Substitutions in a minibinder against UPF0125 protein EIG79_03785

The target was the UPF0125 protein EIG79_03785 from Pasteurellaceae.

Target sequence: MTKLKIEVAYALPDRYFLKTLHMEQGTTVQTAILQSGILHQFNDIDLRENKIGIFSRPAKLTDVLENGDRIEIYRPLLADPKEIRRKRAAQQLQEQQAQKQAEKEAKKLAKQLAQQADTEPTQEDTTNA

Starting minibinder sequence: GDEYTPEDLEYIRAQYLYEAAYTAAVLKKAEEQGGAEGPVVTEEDIREYYEIYKDDWKEYFLQ

In silico complex, binder last:
Amino acid sequence: MTKLKIEVAYALPDRYFLKTLHMEQGTTVQTAILQSGILHQFNDIDLRENKIGIFSRPAKLTDVLENGDRIEIYRPLLADPKEIRRKRAAQQLQEQQAQKQAEKEAKKLAKQLAQQADTEPTQEDTTNA
Amino acid sequence: GDEYTPEDLEYIRAQYLYEAAYTAAVLKKAEEQGGAEGPVVTEEDIREYYEIYKDDWKEYFLQ
């Protein structure tokens, strides 16, 4: 029986893992990853979270390998785009609330200035000094 | 709402396409250099692979 020559890879900015395995025909992506020992060297890998590729194309853990396949494990996204939108919307609301508070303070000052003008000496009785 | 928009899905696809291109570039450089040290890849290296593989990721869903 001819065994499959399989590679398992994981690339980080400062280091990488690349290991060649010889596997039985019919084996899966998941089996090769487990037998590579990569999970012992990299504790940040979680097969439920990390996405997988074969030669830079999307793959699944259940995919059956072919001779010469290179399995690639990718880092998870740093941030969920839905969470990014929620954070930006909350920031915009906070800025709108700050603007409304500043307008309220400006109206309060304008009202105080108008009241100050009404309390100055009147022209009705010409009693100004 | 809480649903992924088409823009969200494009962002996710672009991020994983970039990771795939980065991985390809690193592994190619490591093969060419033949050394044990981690290779230095450039944005030009990554762009070459990004363009090659971007159609493979167009239909990528979150699973």

Every structure and binding outcome described here was computed, and none was measured in an experiment.

The first variant was Y16I/A20E/Y53A. Binder Y16 had rested against target K51, Y74 and L77, A20 against target S56 and Y74, and Y53 against target S56. The substitutions were predicted to destabilize the complex, so the starting sequence remained the working design. No reliable binding mode emerged. Losing aromatic surface or crowding a charge into alanine's space may have been responsible.

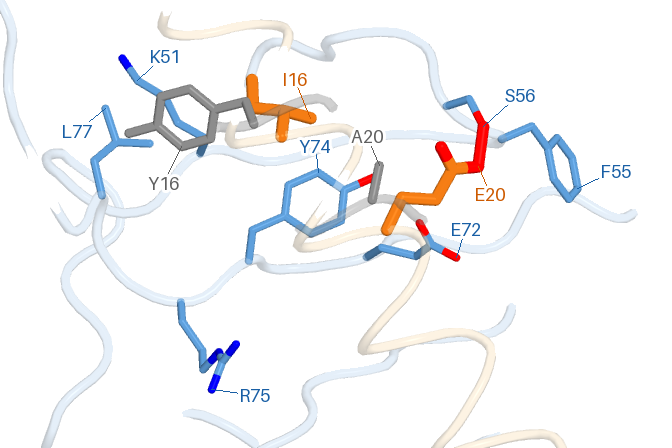
Y16I and A20E near target K51, S56, Y74 and L77, with old side chains gray, new ones orange and target residues blue. In every panel, a dashed line is a polar contact in that particular model; the text follows the consensus of the predictions, so the two can differ.

E19L replaced a first-helix glutamate that touched target Y74 and formed a salt bridge with target R75. This variant was predicted to engage the target about as strongly as the working design and was not kept. Leucine touched both residues, so hydrophobic packing may have offset the lost salt bridge.

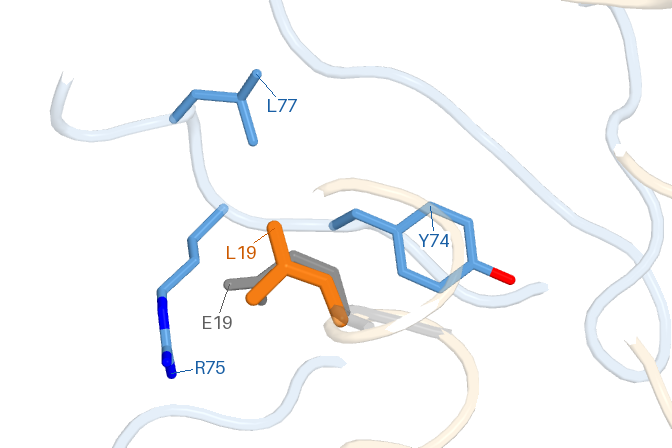
E19L beside target Y74, R75 and L77.

D2E/Y4E/W57Y changed loop residues. The backbone of D2 had hydrogen-bonded to target K82, while Y4 had bonded to target D80 and touched P81 and K82. W57 had bonded to the target's S56 backbone and covered P58 and Y74. In silico, this looked like a wash and was set aside. E2 paired with target R85, E4 touched K82, and Y57 kept the backbone bond while meeting target R57. Gains and losses may have cancelled.

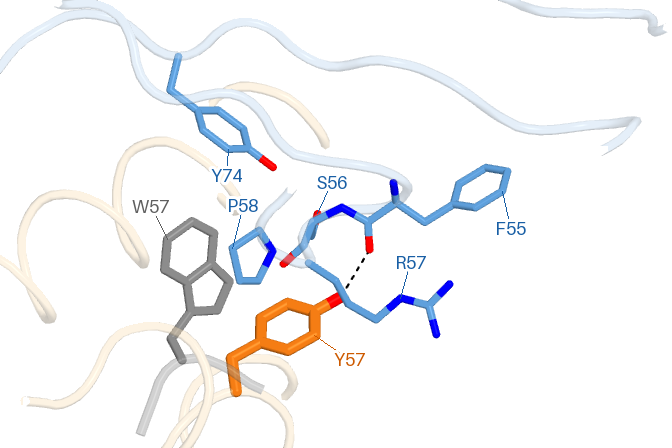
W57Y near target S56, R57, P58 and Y74.

D8Q removed the charge from a first-helix residue that lay against target P81 and formed a salt bridge with R85. The modelled stability of the complex was essentially unchanged, and D8 stayed. Glutamine retained only the P81 contact, and binder T23 lost touch with target A11. The salt bridge appeared dispensable.

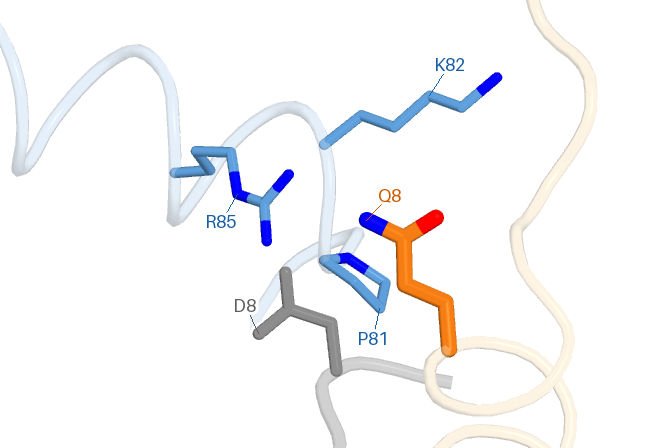
D8Q beside target P81, K82 and R85.

I12A/T23W/L27W altered the first helix, where I12 had met target P81, T23 target A11 and E72, and L27 target A9, L18 and R70. The variant was predicted to engage far less strongly than the working design and could not be placed with confidence. The tryptophans may have been too large to fit against the target's strands.

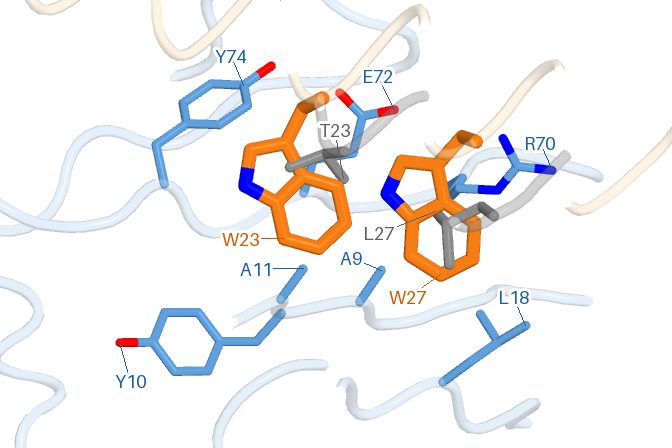
L27W and T23W facing target A9, A11, L18, R70 and E72.

I12R/E19M/T23W replaced the binder residues touching, respectively, target P81, target Y74 and R75, and target A11 and E72. Checked in silico, it looked like a large downgrade, with no dependable pose. It shared T23W with the previous variant, which suggested limited room there, although both also changed I12.

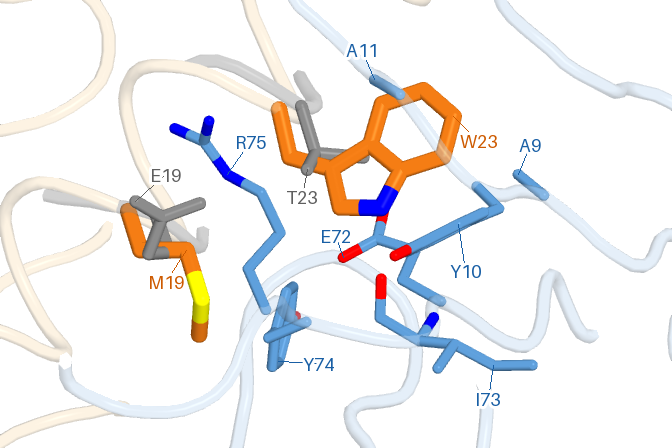
T23W and E19M, overlaid on the earlier design's pose, near target A11, E72, Y74 and R75.

E19H/T23K/A30T changed E19, beside target Y74 and R75, T23, beside target A11 and E72, and A30, which lay on target Y16. The set was predicted to destabilize the complex greatly, and its placement was uncertain. Lysine could in principle have paired with target E72, but its length may have been a poor fit. The other substitutions could also have contributed.

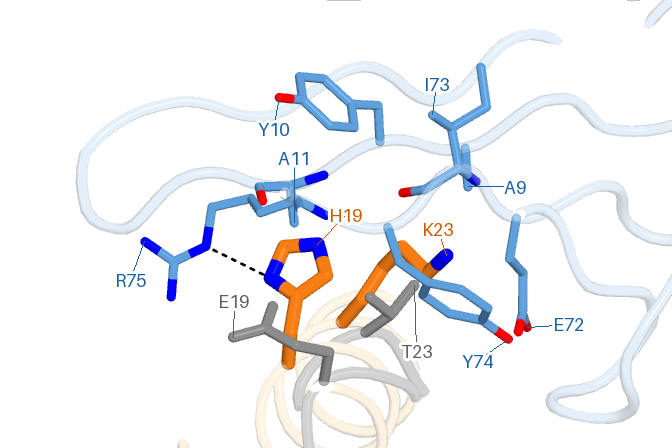
T23K and E19H near target A11, E72, Y74 and R75.

G1E changed the binder's first residue, which had no consistent target contact. Predicted engagement was about as strong as before, and glycine stayed. Elsewhere, binder Y11 reached target I84 and T23 reached target Y74, while L27 left target L18. The glutamate itself found no lasting partner, which probably explained the indifference.

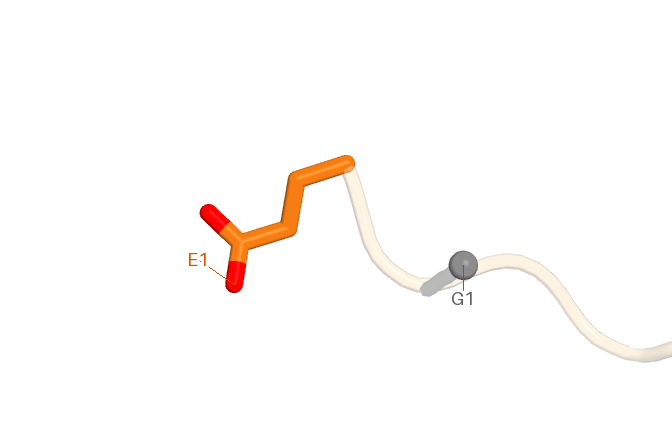
G1E, with the old binder overlaid on the new pose and no target residue close enough to draw.

G38N/W57T/L62I lay in the binder's loops. G38 had grazed target Y16, W57 had bonded to the target's S56 backbone and covered P58 and Y74, and L62 had lacked a regular partner. In silico, this looked like a large upgrade, and it became the working design. N38 met target D14, T57 hydrogen-bonded to target S56 and leaned on R57, and I62 brushed target K51. The backbone of binder A36 also bonded to target Y16, while binder E59 and F61 reached target P58 and R57, respectively. A smaller residue at 57 may have let the binder's tail settle against this target loop, but no substitution was tested alone.

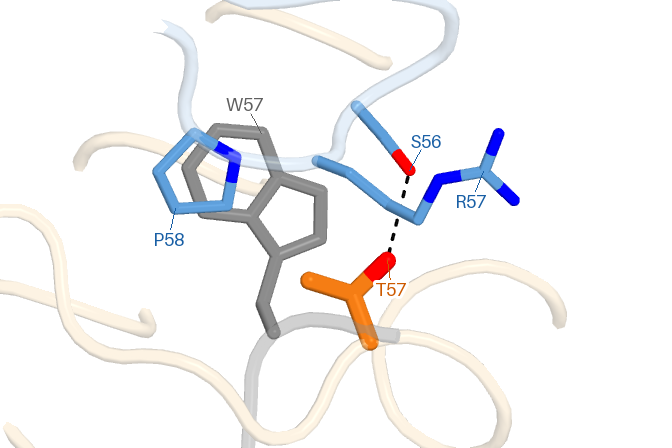
W57T, with the old binder overlaid on the new pose, beside target S56, R57 and P58.

L27Q/E59F/Y60I came next. L27 had nestled among target Y16, L18 and R70, while E59 and, faintly, Y60 had touched target P58. The substitutions were predicted to destabilize the complex severely and left no trustworthy pose. Polar glutamine may have suited the largely nonpolar patch poorly, or the tail may have been disturbed.

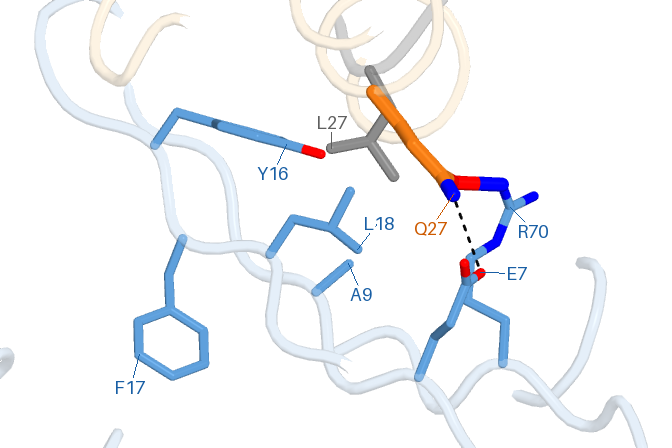
L27Q among target A9, Y16, L18 and R70.

Y4E/E19R/Y22F replaced Y4, hydrogen-bonded to target D80, E19, paired with target R75, and Y22, bonded to the target's L12 backbone. The variant was predicted to engage less strongly than the working design. E4 only skimmed target K82 and R85, R19 bonded to the backbone of target R75 and P76, and F22 lay on target A11, L12 and P13. Binder Y16 moved from target L77 toward S56, and T57 lost its bond there. Removing the tyrosine hydrogen bonds may have cost more than the new contacts returned.

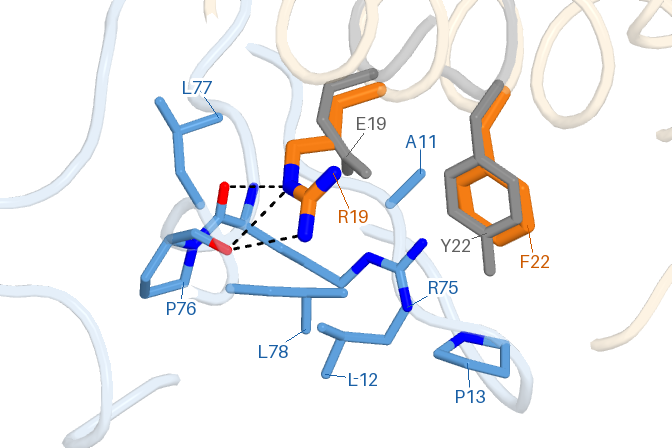
Y22F and E19R near target A11, L12, P13, R75 and P76.

In T5D/E37G/T57Y, the original T5 had grazed target R85, E37 had grazed target D14, R15 and Y16, and T57 had bonded to target S56 and touched R57. It looked like a downgrade in silico. D5 gained a salt bridge with target R85, but G37 made no lasting contact, Y57 packed without the hydrogen bond, and binder A36 lost its bond to target Y16. Those losses may have outweighed the new charge pair.

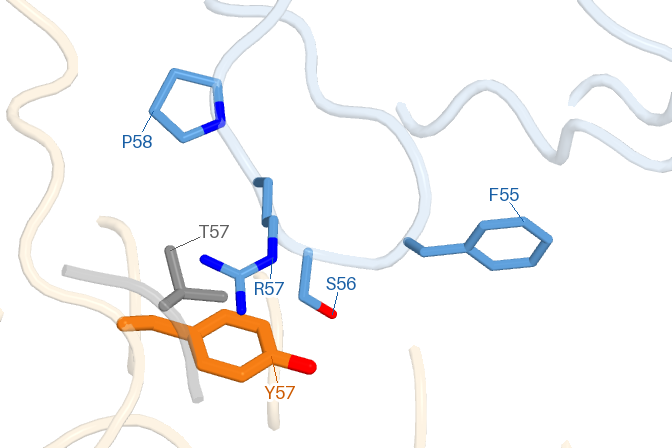
T57Y beside target F55, S56, R57 and P58.

E19L was then tried on the current working design, again replacing the glutamate that touched target Y74 and paired with R75. It was predicted to stabilize the complex and was carried forward. Leucine lay against both residues, plausibly suiting the aromatic ring and the arginine's hydrocarbon stem. Binder Y22, N38 and F61 lost contact with target R75, D14 and R57, respectively. The contacts did not explain why a previously neutral substitution now helped, but its value evidently depended on the rest of the binder.

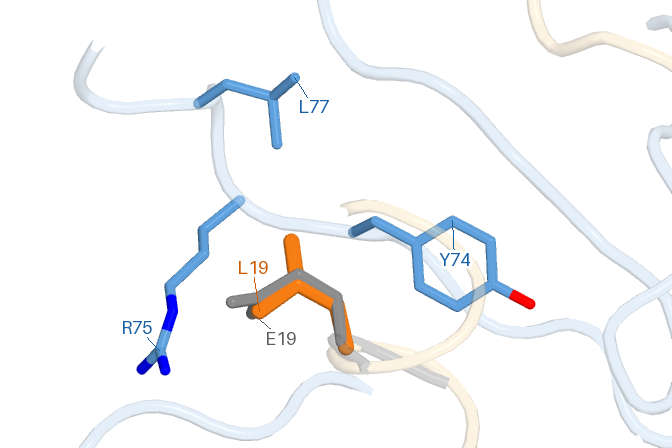
E19L next to target Y74, R75 and L77.

G1P/L17T/L27F changed G1, lightly touching target K82 and R85, L17, lightly touching target S56, and L27, set among target Y16, L18 and R70. Predicted engagement was far weaker than for the working design. P1 and T17 made no sustained contact, F27 exchanged target Y16 for E7, and binder T23 and T57 lost their A11 contact and S56 bond with the target. The larger ring may have nudged the helix, although it was not tested alone.

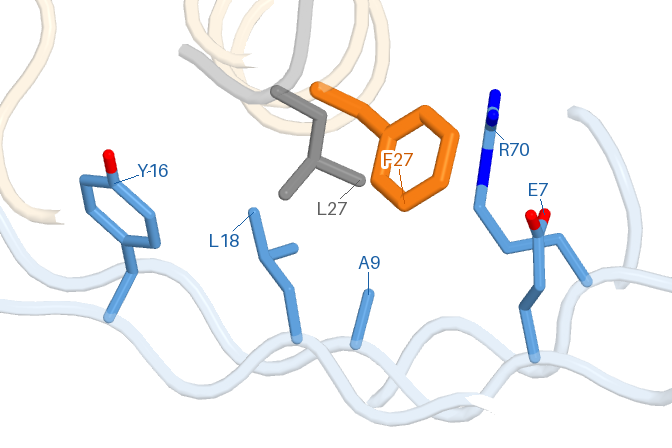
L27F among target E7, A9, Y16, L18 and R70.

D8E lengthened the acidic side chain that touched target P81 and paired with R85. Computationally it looked like a wash and was not kept. Glutamate preserved both interactions, and binder D2 gained packing against target K82 and a salt bridge with R86. Together with D8Q, this suggested a tolerant position.

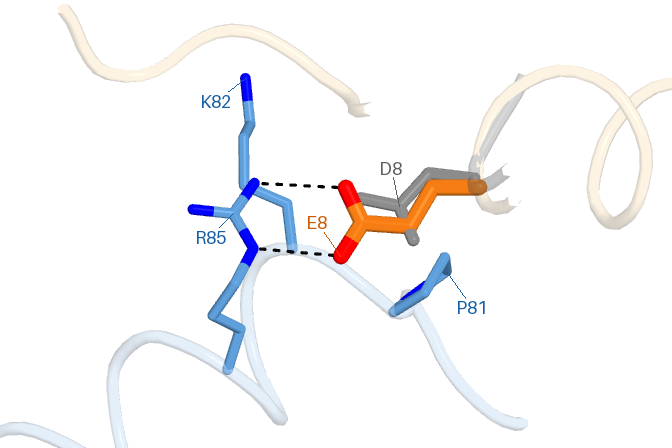
D8E beside target P81, K82 and R85.

A24W/G35I/F61T replaced A24 and G35, in glancing contact with target R70 and Y16, respectively, and F61, which lay on target P58 and Y74. The set was predicted to destabilize the complex greatly, and no convincing arrangement emerged. Added bulk, reduced loop flexibility and the loss of the aromatic ring were all possible causes.

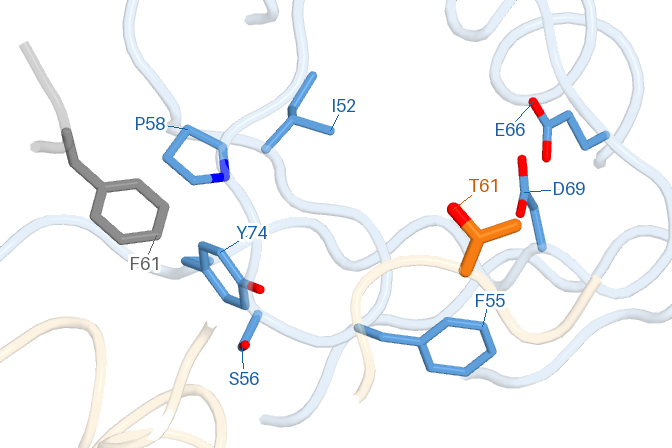
F61T, overlaid on the earlier design's pose, near target F55, S56, P58 and Y74.

E37S shortened a loop residue that only brushed target Y16. The variant was expected to engage about as strongly as the working design, which was retained. Serine skimmed target D14, R15 and Y16, binder N38 regained target D14, and Y4 left target P81. The position was probably too peripheral to matter much.

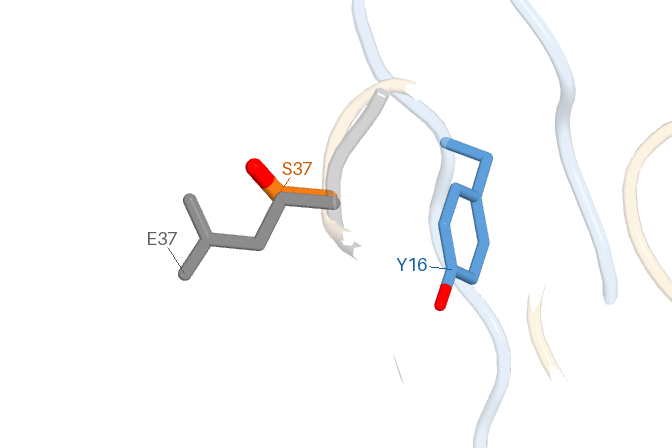
E37S near target Y16.

D8E/T57Y/I62L changed D8, paired with target R85, T57, bonded to target S56 and resting on R57, and I62, at the edge of target K51. In silico, it looked like a large downgrade. E8 and L62 kept the earlier contacts, whereas Y57 touched only target P58. Since D8E alone had been neutral and T57Y had appeared in another weakened variant, losing threonine was the likeliest cause, though I62L could not be excluded.

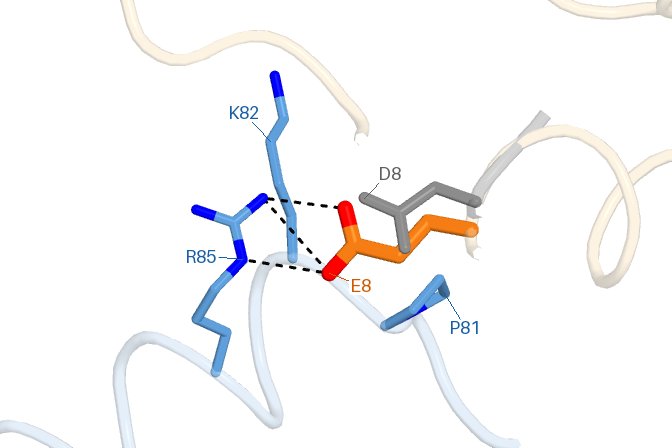
D8E next to target P81, K82 and R85.

Y4F/I12E/Y22W replaced Y4, bonded to target D80 and touching P81 and K82, I12, resting on target L77 and P81, and Y22, touching target A11 and bonded to the L12 backbone. It was predicted to destabilize the complex severely. The binder shifted, F4 and E12 lost regular contact, and W22 spread over target A11, L12, P13 and R75 without the hydrogen bond. The missing hydroxyls, or a charge facing nonpolar target residues, may have unseated the helix.

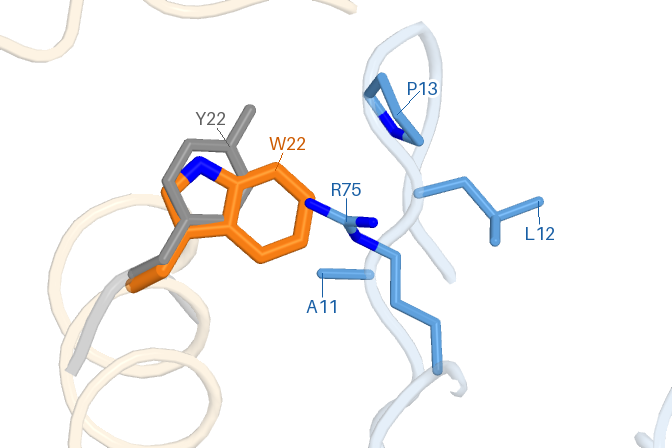
Y22W, with the old binder overlaid on the new pose, near target A11, L12, P13 and R75.

The best design overall carried E19L/G38N/W57T/L62I. It had a confidently modelled interface and was predicted to bind far better than the start.

Final sequence: GDEYTPEDLEYIRAQYLYLAAYTAAVLKKAEEQGGAENPVVTEEDIREYYEIYKDDTKEYFIQ

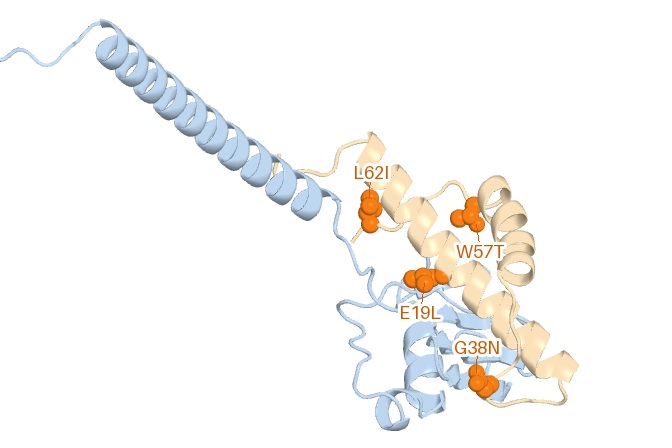
The whole final complex, with the target pale blue, the binder pale orange and side chains that differ from the start as orange spheres.

The predictions favored a first helix with a largely nonpolar face. Binder I12, Y16, L19 and a small A20 covered the target surface around Y74, R75, L77 and P81, while a compact T23, V26, L27 and A30 faced the strands bearing target A11, Y16, L18 and R70. Tyrosines at binder positions 4 and 22 supplied hydrogen bonds to target D80 and the L12 backbone. In the tail, the favored arrangement was a small, hydrogen-bonding T57 beside target S56 and an aromatic F61 on target P58 and Y74, accompanied by binder N38 and I62. Only L19 showed a predicted benefit as a single substitution, so the other preferences were inferred from contacts and grouped changes.

The predictions disfavored variants with long or bulky residues at binder position 23, aromatic or polar replacements for L27, a charge at 12, replacements for Y22, or tyrosine in place of T57. Single changes of charge at binder positions 1, 8 and 37 made little predicted difference, which suggested that this target rewarded close fit more than peripheral charge.